The surface this antibody covers runs along one face of a helix, around the loop that follows it, and onto the edge of a strand. It mixes hydrophobic side chains with charged ones and exposes some of its backbone. It belongs to an OmpA-like domain-containing protein from Leptospira, and the binder is an Fv, a pair of heavy-chain and light-chain variable domains. Every structure and binding effect described here is a computational prediction, with no laboratory measurement behind it.

The target sequence is: MIFENPYQKTEKQTDVTSFTIYFAKKSNLIPKPDLVRLQTVADFLNRNRNYEIHIDAHAVEGKNNEENIMISEKRSLEVERFLLIHFVEPNQIRRLFYGNTKSPNQTKEHEALNRRVEIQLHPMN

The starting binder is: VH: QVQLQQSGAELVRPGTSVKVSCKASGYSYFYDQIQWIKQRPGQGLEWIGVITSFSGKTDYNANFKGKATLTADKSSSIVYMQLSSLTSDDSAVYFCARTDYNHVRELVYWGQGTTLTVSS VL: DVVMTQTPLSLPVSLGDQASISCSSSQSLLHKDGNTYFHWYLQKPGQSPKLLIYKDSNRFSGVPDRFSGSGSGTYFTLKISRVEAEDLGVYFCSQNLRRHVTFGGGTKLEIK

This is the structural model for those sequences.
């Protein structure tokens, strides 16, 4: 498994340190494959207290800017709750939500690509 | 509405063990973490540890490793704290507590407390 | 663990007085997300603690506006503009920037 040996850096571990979770319309439910991936991330963060996770959430499918902010916030909170439940330290989590302000193509054809949370692992400064 | 109901007061002898329960009722988010806090008479609050009720995963204050053991029965929404090798220093009120969906890092719900008296 | 130091230990007041309680932390509780993970709880006699102020300055639901919190990342103040009888009890500060929760020693607000 990619994260079973967190003291051995490989190209696979670097590739998994950045990924995107996509959501159904107006949903904050994390898909099951992404829960498996987040469990692996939580295990890594528990073994590596010098790393943090950046959670950047987005929504474009709301009726207005206010609803997009609310949907993106709920998506970010769901990811954070999962990590806290799996004992990630609160100070390892940087959670932000943007509504639609960080989604460059908001056409209907691209809506599914914008219903997302971006995950990145970074060493702490 | 979430409520945490704890088991009743205990009067026990030194050197024995005791098991305190905490049952959640009302709305429950299945990822919940249950915190345990000790309060000695006339003194402050001391964090014992945390258990994730559905997985049984735990983390402890170092001062309570070997003293406290947290377990969960997810089929009944009950968590337990066992205190072992009891001494008079263990006489205290013990609280279970948890967060809320909209307050994920704040202890919003507290049980009523369980008074433990350890006497010779 | 983060050490929380709370003063005073006891605060005798008359009803209607202004009250001020202080708490300091051994580390900054300001997070990169812009939040400060510092909270105030009130424990009335014979009761469990109740959340009063969360994240430095936010009043929890149902808390009267005579309560206000402020802070600087390591030093925090709870103020009560006009003390009422229902405000009497023990106040605890708390941090959870780290998962290992820590509390201040408590301040007993009592009638002079």
């Amino acid at each position: 498994m990619i994260f079973e040996n967190p003291y051995q850096k490989t190209e696979k571990q670097t590739d998994v340190t950045s990924f995107t979770i996509y959501f159904a319309k107006k949903s904050n439910l994390i898909p099951k494959p992404d829960l498996v991936r987040l469990q692996t991330v939580a295990d890594f963060l528990n073994r590596n207290r010098n790393y943090e996770i950046h959670i950047d959430a987005h929504a474009v499918e709301g009726k207005n800017n206010e609803e997009n902010i609310m949907i993106s916030e709920k998506r970010s909170l769901e990811v954070e709750r999962f990590l806290l439940i799996h004992f990630v330290e609160p100070n390892q989590i940087r959670r932000l939500f943007y509504g639609n302000t960080k989604s460059p193509n908001q056409t209907k054809e691209h809506e599914a690509l914008n219903r997302r949370v971006e995950i990145q692992l970074h060493p702490m400064n | 509405q979430v409520q945490l109901q704890q088991s009743g007061a205990e009067l026990v002898r030194p050197g024995t063990s005791v098991k305190v329960s905490c049952k959640a009722s009302g709305y429950s988010y299945f990822y919940d973490q249950i915190q345990w806090i000790k309060q000695r008479p006339g003194q402050g609050l001391e964090w014992i540890g945390v258990i994730t009720s559905f997985s049984g995963k735990t983390d402890y204050n170092a001062n309570f490793k070997g003293k406290a053991t947290l377990t969960a029965d997810k089929s009944s929404s009950i968590v337990y704290m066992q205190l072992s090798s009891l001494t008079s220093d263990d006489s205290a009120v013990y609280f279970c507590a948890r967060t809320d969906y909209n307050h994920v890092r704040e202890l919003v719900y507290w049980g009523q407390g369980t008074t433990l008296t350890v006497s010779s | 663990d983060v050490v929380m130091t709370q003063t005073p230990l006891s605060l005798p007041v008359s009803l209607g007085d202004q009250a001020s309680i202080s708490c300091s932390s051994s580390q900054s509780l300001l997070h990169k997300d812009g939040n400060t993970y510092f909270h105030w709880y009130l424990q009335k006699p014979g009761q469990s603690p109740k959340l009063l102020i969360y994240k430095d300055s936010n009043r929890f639901s149902g808390v009267p506006d005579r309560f206000s919190g402020s802070g600087s990342g390591t030093y925090f103040t709870l103020k009560i503009s006009r003390v009422e009888a229902e405000d009497l009890g023990v106040y605890f500060c708390s941090q959870n920037l780290r998962r290992h929760v820590t509390f201040g020693g408590g301040t007993k607000l009592e009638i002079k």

Residues are numbered sequentially along each chain, without a standard antibody scheme. At the start, the heavy chain lies over the target's helix, from Leu77 to Ile85, and over Phe87 in the loop. The light chain continues along the target's Glu89, Pro90 and Asn91 to Ile93 and Arg94 in the strand. Each mutant is made from, and compared with, the best design so far, called the template.

The heavy-chain T52N variant is predicted to be a stronger binder than the template. Thr52, in CDR-H2, hydrogen bonds to the backbone of the target's Ile85 and rests against that residue. Asn52 keeps the hydrogen bond but leans on the target's Phe87 instead. A flat amide may suit a spot where one side chain must both reach the backbone and lie against an aromatic ring. T52N joins the template.

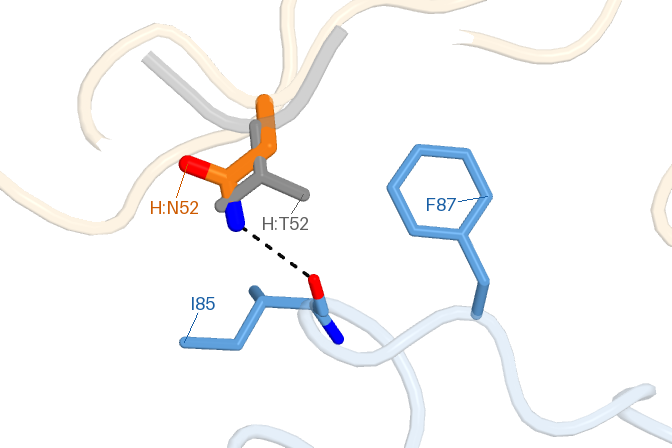
Heavy-chain T52N beside the target's Ile85 and Phe87, with the old side chain gray, the new one orange and target residues blue. Only one of the repeated predictions is pictured each time, with dashes for its possible hydrogen bonds; only those that persist from model to model count as bonds in the text.

With heavy-chain V50K in place, the target is predicted to be engaged worse than by the template. Val50 in CDR-H2 touches the target's Phe87, and so does the lysine. Heavy-chain Gln33 gains a hydrogen bond to the target's Ile85 backbone, while light-chain Arg99 loses its bond to the Phe87 backbone. A likely cost is putting a long, charged side chain against a hydrophobic ring with no salt bridge in return. Val50 stays.

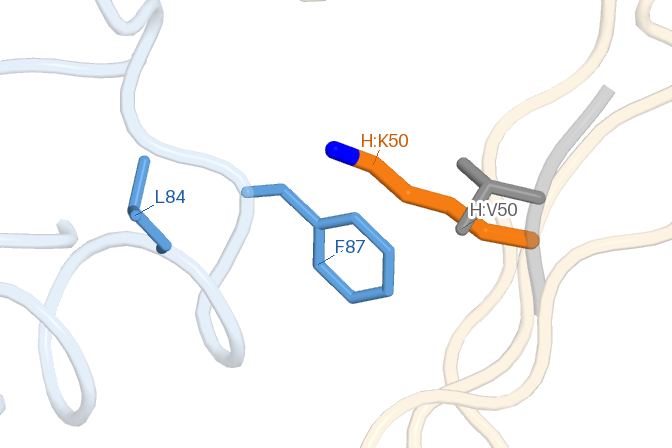
Heavy-chain V50K with the target's Leu84 and Phe87.

The predicted binding outcome for heavy-chain Y31P/light-chain K32S, against the template, is a gain. In CDR-H1, Tyr31 lies against the target's Ile85, whereas proline makes no lasting contact. In CDR-L1, Lys32 touches the target's Glu52 and Arg94 and forms a salt bridge with Glu52, which serine replaces with a hydrogen bond. Neighboring light-chain His31 moves off the target's Arg94 and onto Asn91 and Ile93. Proline may stiffen its loop, and serine may let His31 settle by removing a positive charge near Arg94, but neither mutation is tested alone, so the credit belongs to the pair. Both are carried forward.

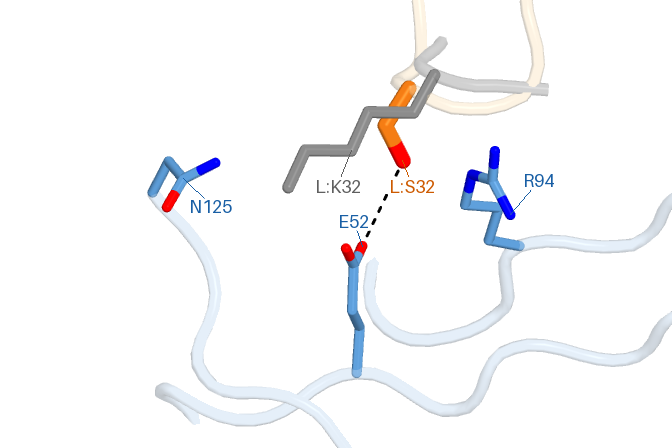
Light-chain K32S with the target's Glu52, Arg94 and Asn125.

The predicted effect of heavy-chain Q33I on binding is positive. Gln33 in CDR-H1 hydrogen bonds to the backbone of the target's Leu84 and touches Ile85. Isoleucine gives up the hydrogen bond and fits against both Ile85 and Phe87. A hydrogen bond at an interface must repay the cost of shedding water, and here covering hydrophobic surface appears to be worth more. Q33I enters the template.

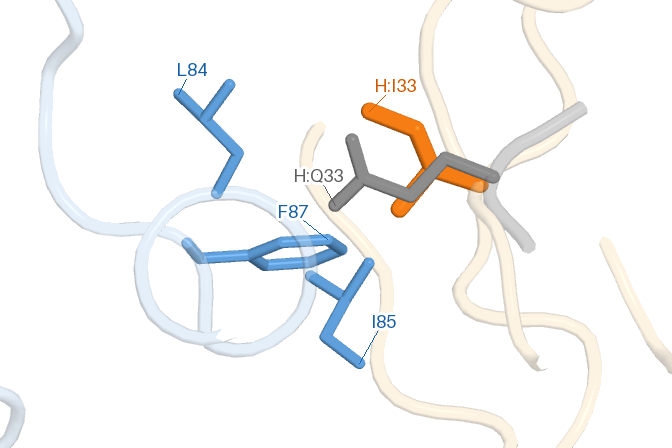
Heavy-chain Q33I with the target's Leu84, Ile85 and Phe87.

It seems from the prediction that heavy-chain R105Y, placed in the template, is strongly unfavorable to binding. Arg105 in CDR-H3 forms a salt bridge with the target's Glu80, hydrogen bonds to the backbone of Pro90 and Ile93, and rests on Pro90. Tyrosine still hydrogen bonds to Glu80 and lies against Leu84 and Pro90, but the charge pairing and backbone bonds are gone. Other contacts rearrange too, with heavy-chain Asn52 leaving the target's Phe87 and heavy-chain Val104 leaving Leu77. Arginine's guanidinium group can donate hydrogen bonds in several directions, probably tying helix to strand as a single hydroxyl cannot. Arg105 is retained.

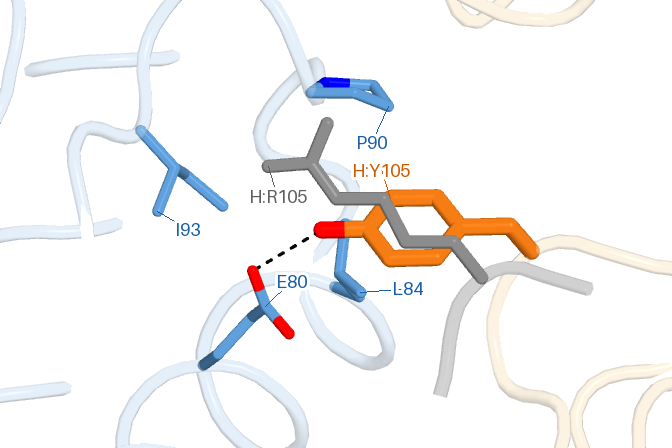
Heavy-chain R105Y with the target's Glu80, Leu84, Pro90 and Ile93.

The light-chain D33N variant is predicted to be a much weaker binder than the template. Asp33 in CDR-L1 sits against the target's Arg94, while asparagine holds no steady contact. The two are nearly the same shape, which points to the negative charge as what matters beside that arginine, although no salt bridge is modelled. Distant contacts also change: heavy-chain Lys57 gains a salt bridge with the target's Asp43, while heavy-chain Asp59 and Val104 lose the target's Phe87 and Leu77, respectively. The template keeps Asp33.

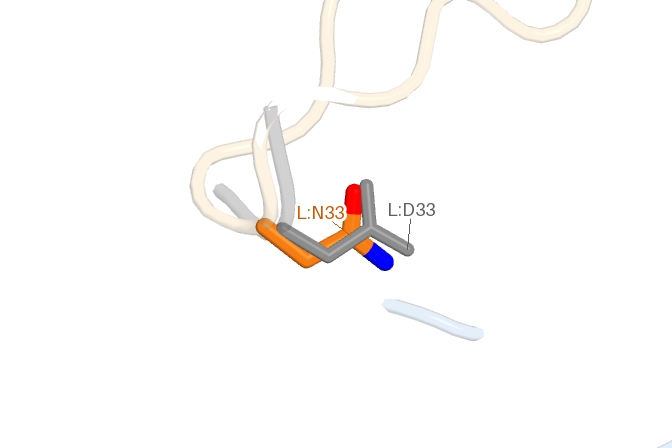
Light-chain D33N, with the old binder laid onto the new pose and no target residue near enough to draw.

With heavy-chain I51M in place, the target is predicted to be engaged about as well as by the template. Either side chain at this CDR-H2 position only grazes the target's Phe87, so exchanging one hydrophobic residue for another presumably alters little that the target can feel. Ile51 remains.

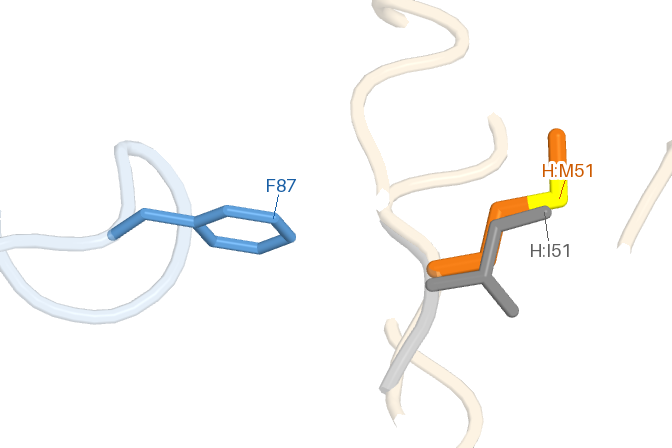
Heavy-chain I51M with the target's Phe87.

The predicted binding outcome for heavy-chain S53T is a wash relative to the template. Neither serine nor threonine keeps in contact with the target, so the added methyl group has no obvious partner. Lying in CDR-H2, right beside a contact residue, does not by itself put a position in the interface. Ser53 is left in place.

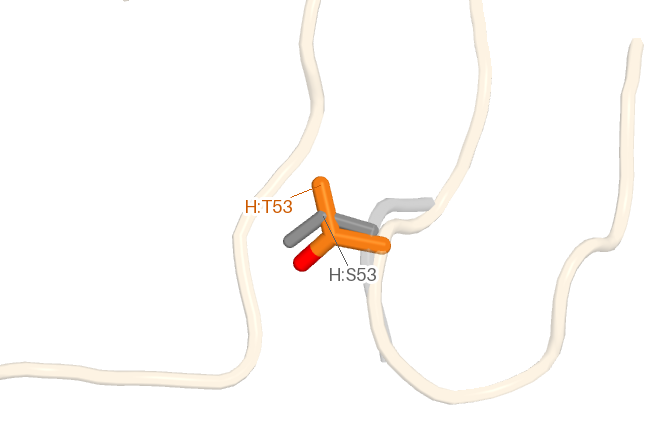
Heavy-chain S53T, with no target residue close enough to be shown.

The predicted effect of light-chain R99Y on binding is strongly negative. Arg99 in CDR-L3 lies across the target's Phe87, Glu89 and Pro90. Its side chain forms a salt bridge with Glu89 and a hydrogen bond to the Phe87 backbone, and its own backbone hydrogen bonds to Glu89. The mutant yields no reliable pose, so its contacts cannot be read. The old contacts suggest that arginine anchors this loop, and that this outweighs any repulsion from the target's nearby Arg49. Arg99 stays.

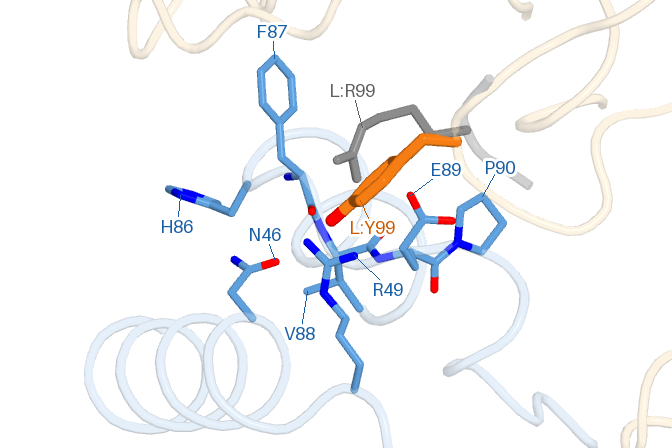
Light-chain R99Y laid onto the earlier design's pose, with target residues including Arg49, Phe87, Glu89 and Pro90.

It seems that heavy-chain R105Y/light-chain R98Q is, by prediction, highly unfavorable to binding. The pair removes the arginine that pairs with the target's Glu80 and a CDR-L3 arginine that rests on the target's Asn91. The complex cannot be modelled with confidence. Since R105Y alone already carries a large predicted cost, we learn only that R98Q does not rescue it. Neither mutation is kept.

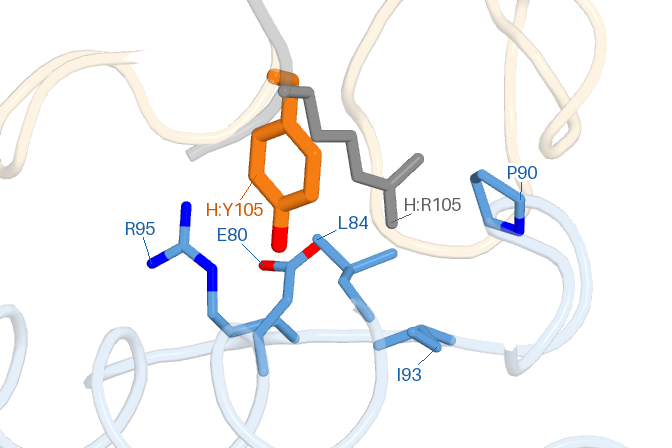
Heavy-chain R105Y laid onto the earlier design's pose, with the target's Glu80, Leu84, Pro90, Ile93 and Arg95.

The heavy-chain N102Y/light-chain R99Y variant is predicted to be a far weaker binder than the template. In CDR-H3, Asn102 only brushes the target's Leu77, while tyrosine spreads over Glu73, Lys74 and Leu77. Light-chain Tyr99 touches the target's Phe87 and Pro90 but lacks the salt bridge and hydrogen bonds of Arg99, and light-chain Arg98 comes away from the target's Asn91. The added surface on the helix apparently cannot make up for those losses, and the value of N102Y alone remains unknown. The template is unchanged.

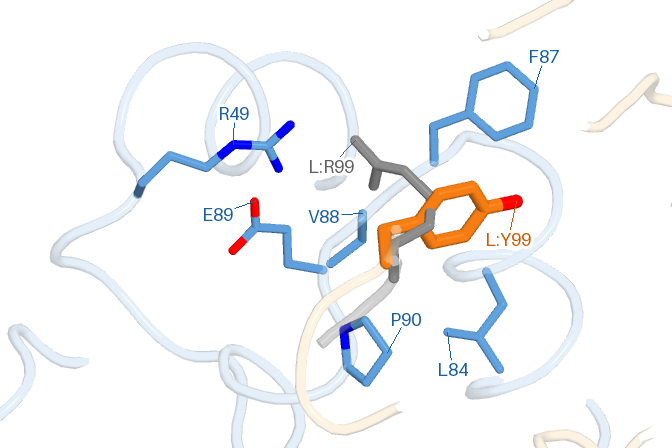
Light-chain R99Y with target residues including Arg49, Phe87, Glu89 and Pro90.

With heavy-chain N52D in place, the target is predicted to be engaged far worse than by the template. Asn52 bonds to the target's Ile85 backbone and lies against Phe87; with aspartate, no trustworthy pose emerges. Threonine and asparagine can both donate a hydrogen bond to a backbone carbonyl, but a charged aspartate cannot, and it would also bring a charge up against hydrophobic surface. The position therefore seems to need a neutral donor, and Asn52 is retained.

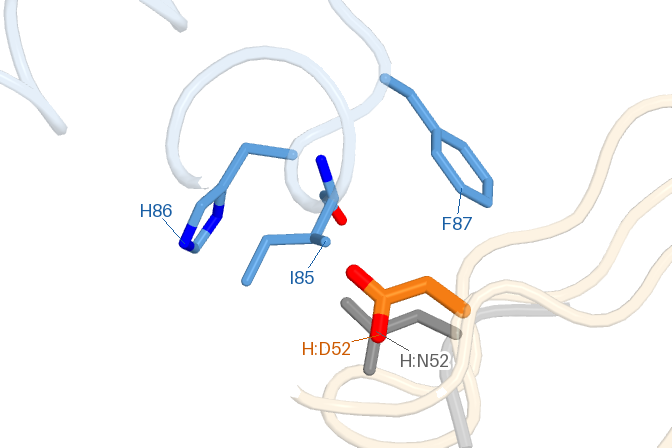
Heavy-chain N52D laid onto the earlier design's pose, with the target's Ile85, His86 and Phe87.

The predicted binding outcome for light-chain D33N/R98Q, compared with the template, is a large loss. Asn33 again fails to hold the target's Arg94, and Gln98 gives up Arg98's contact with the target's Asn91, just skimming Glu89. The binder shifts on the target, with heavy-chain Asn52 and Val104 losing the target's Phe87 and Leu77 as new contacts form elsewhere. D33N alone is enough for a large predicted loss, so the share due to R98Q cannot be separated. Both are dropped.

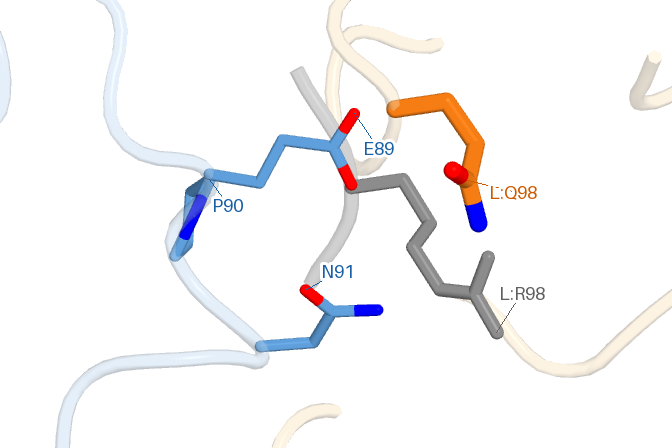
Light-chain R98Q with the target's Glu89, Pro90 and Asn91.

The predicted effect of heavy-chain V104Y on binding is sharply negative. Val104 in CDR-H3 nestles among the target's Leu77, Glu80, Arg81 and Leu84. Tyrosine reaches only Leu77 and Arg81, and the backbone of heavy-chain Tyr101 loses its hydrogen bond to the target's Arg81. The ring is probably too large for this shallow hollow and disturbs how the loop sits on the helix. Val104 stays.

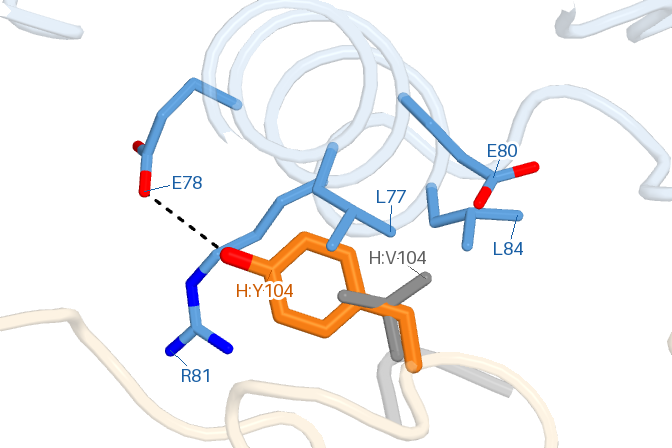
Heavy-chain V104Y with the target's Leu77, Glu78, Glu80, Arg81 and Leu84.

It seems that heavy-chain T58S/Y101N is essentially inconsequential for predicted binding. Position 58 in CDR-H2 hardly meets the target's Phe87 with either residue. In CDR-H3, Asn101 loses the hydrogen bonds that Tyr101 makes to the target's Asn28 and Glu78, yet still rests on Arg81 and hydrogen bonds to it through its own backbone. Unless the two mutations offset each other, the tyrosine's side-chain bonds contribute little. The template is kept as it is.

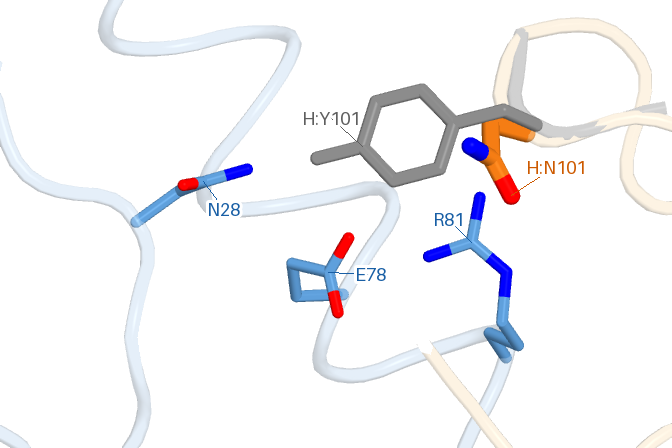
Heavy-chain Y101N with the target's Asn28, Glu78 and Arg81.

The best design overall carries heavy-chain Y31P/Q33I/T52N and light-chain K32S. It is predicted to bind far better than the starting antibody, and its interface is modelled with confidence.

Its sequence is: VH: QVQLQQSGAELVRPGTSVKVSCKASGYSYFPDIIQWIKQRPGQGLEWIGVINSFSGKTDYNANFKGKATLTADKSSSIVYMQLSSLTSDDSAVYFCARTDYNHVRELVYWGQGTTLTVSS VL: DVVMTQTPLSLPVSLGDQASISCSSSQSLLHSDGNTYFHWYLQKPGQSPKLLIYKDSNRFSGVPDRFSGSGSGTYFTLKISRVEAEDLGVYFCSQNLRRHVTFGGGTKLEIK

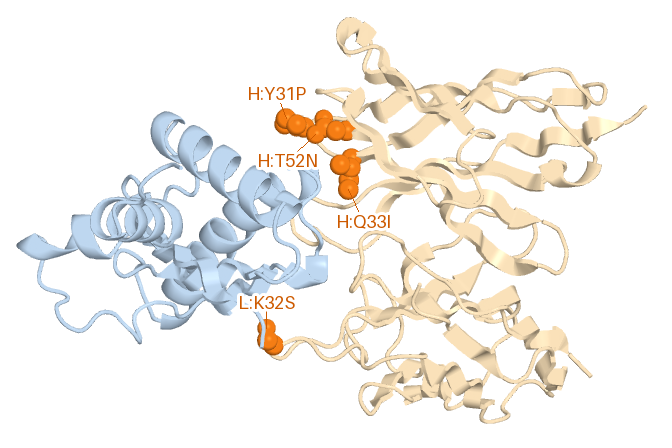
The whole final complex, with the target pale blue, the binder pale orange and side chains that differ from the start as orange spheres.

The predictions favor covering the target's Ile85 and Phe87 with compact hydrophobic side chains, isoleucine at heavy-chain 33 and valine at heavy-chain 50, alongside a neutral hydrogen-bond donor, best asparagine, at heavy-chain 52. On the helix they favor a small hydrophobic residue at heavy-chain 104 and a CDR-H3 backbone that stays within reach of the target's Arg81. Arginines at heavy-chain 105 and light-chain 99 appear to anchor the interface, pairing with the target's Glu80 and Glu89, respectively, while also bonding to its backbone. Near the strand, the predictions favor a negative charge at light-chain 33 beside the target's Arg94, and light-chain Ser32 is supported in combination with heavy-chain Pro31. Heavy-chain 51 and 53 tolerate conservative changes, and heavy-chain 58 and 101 tolerate the pair tried. The changes to avoid, on these predictions, are a charge at heavy-chain 50 or 52, a bulky ring at heavy-chain 104, neutralizing light-chain Asp33, and trading either anchoring arginine for an aromatic residue.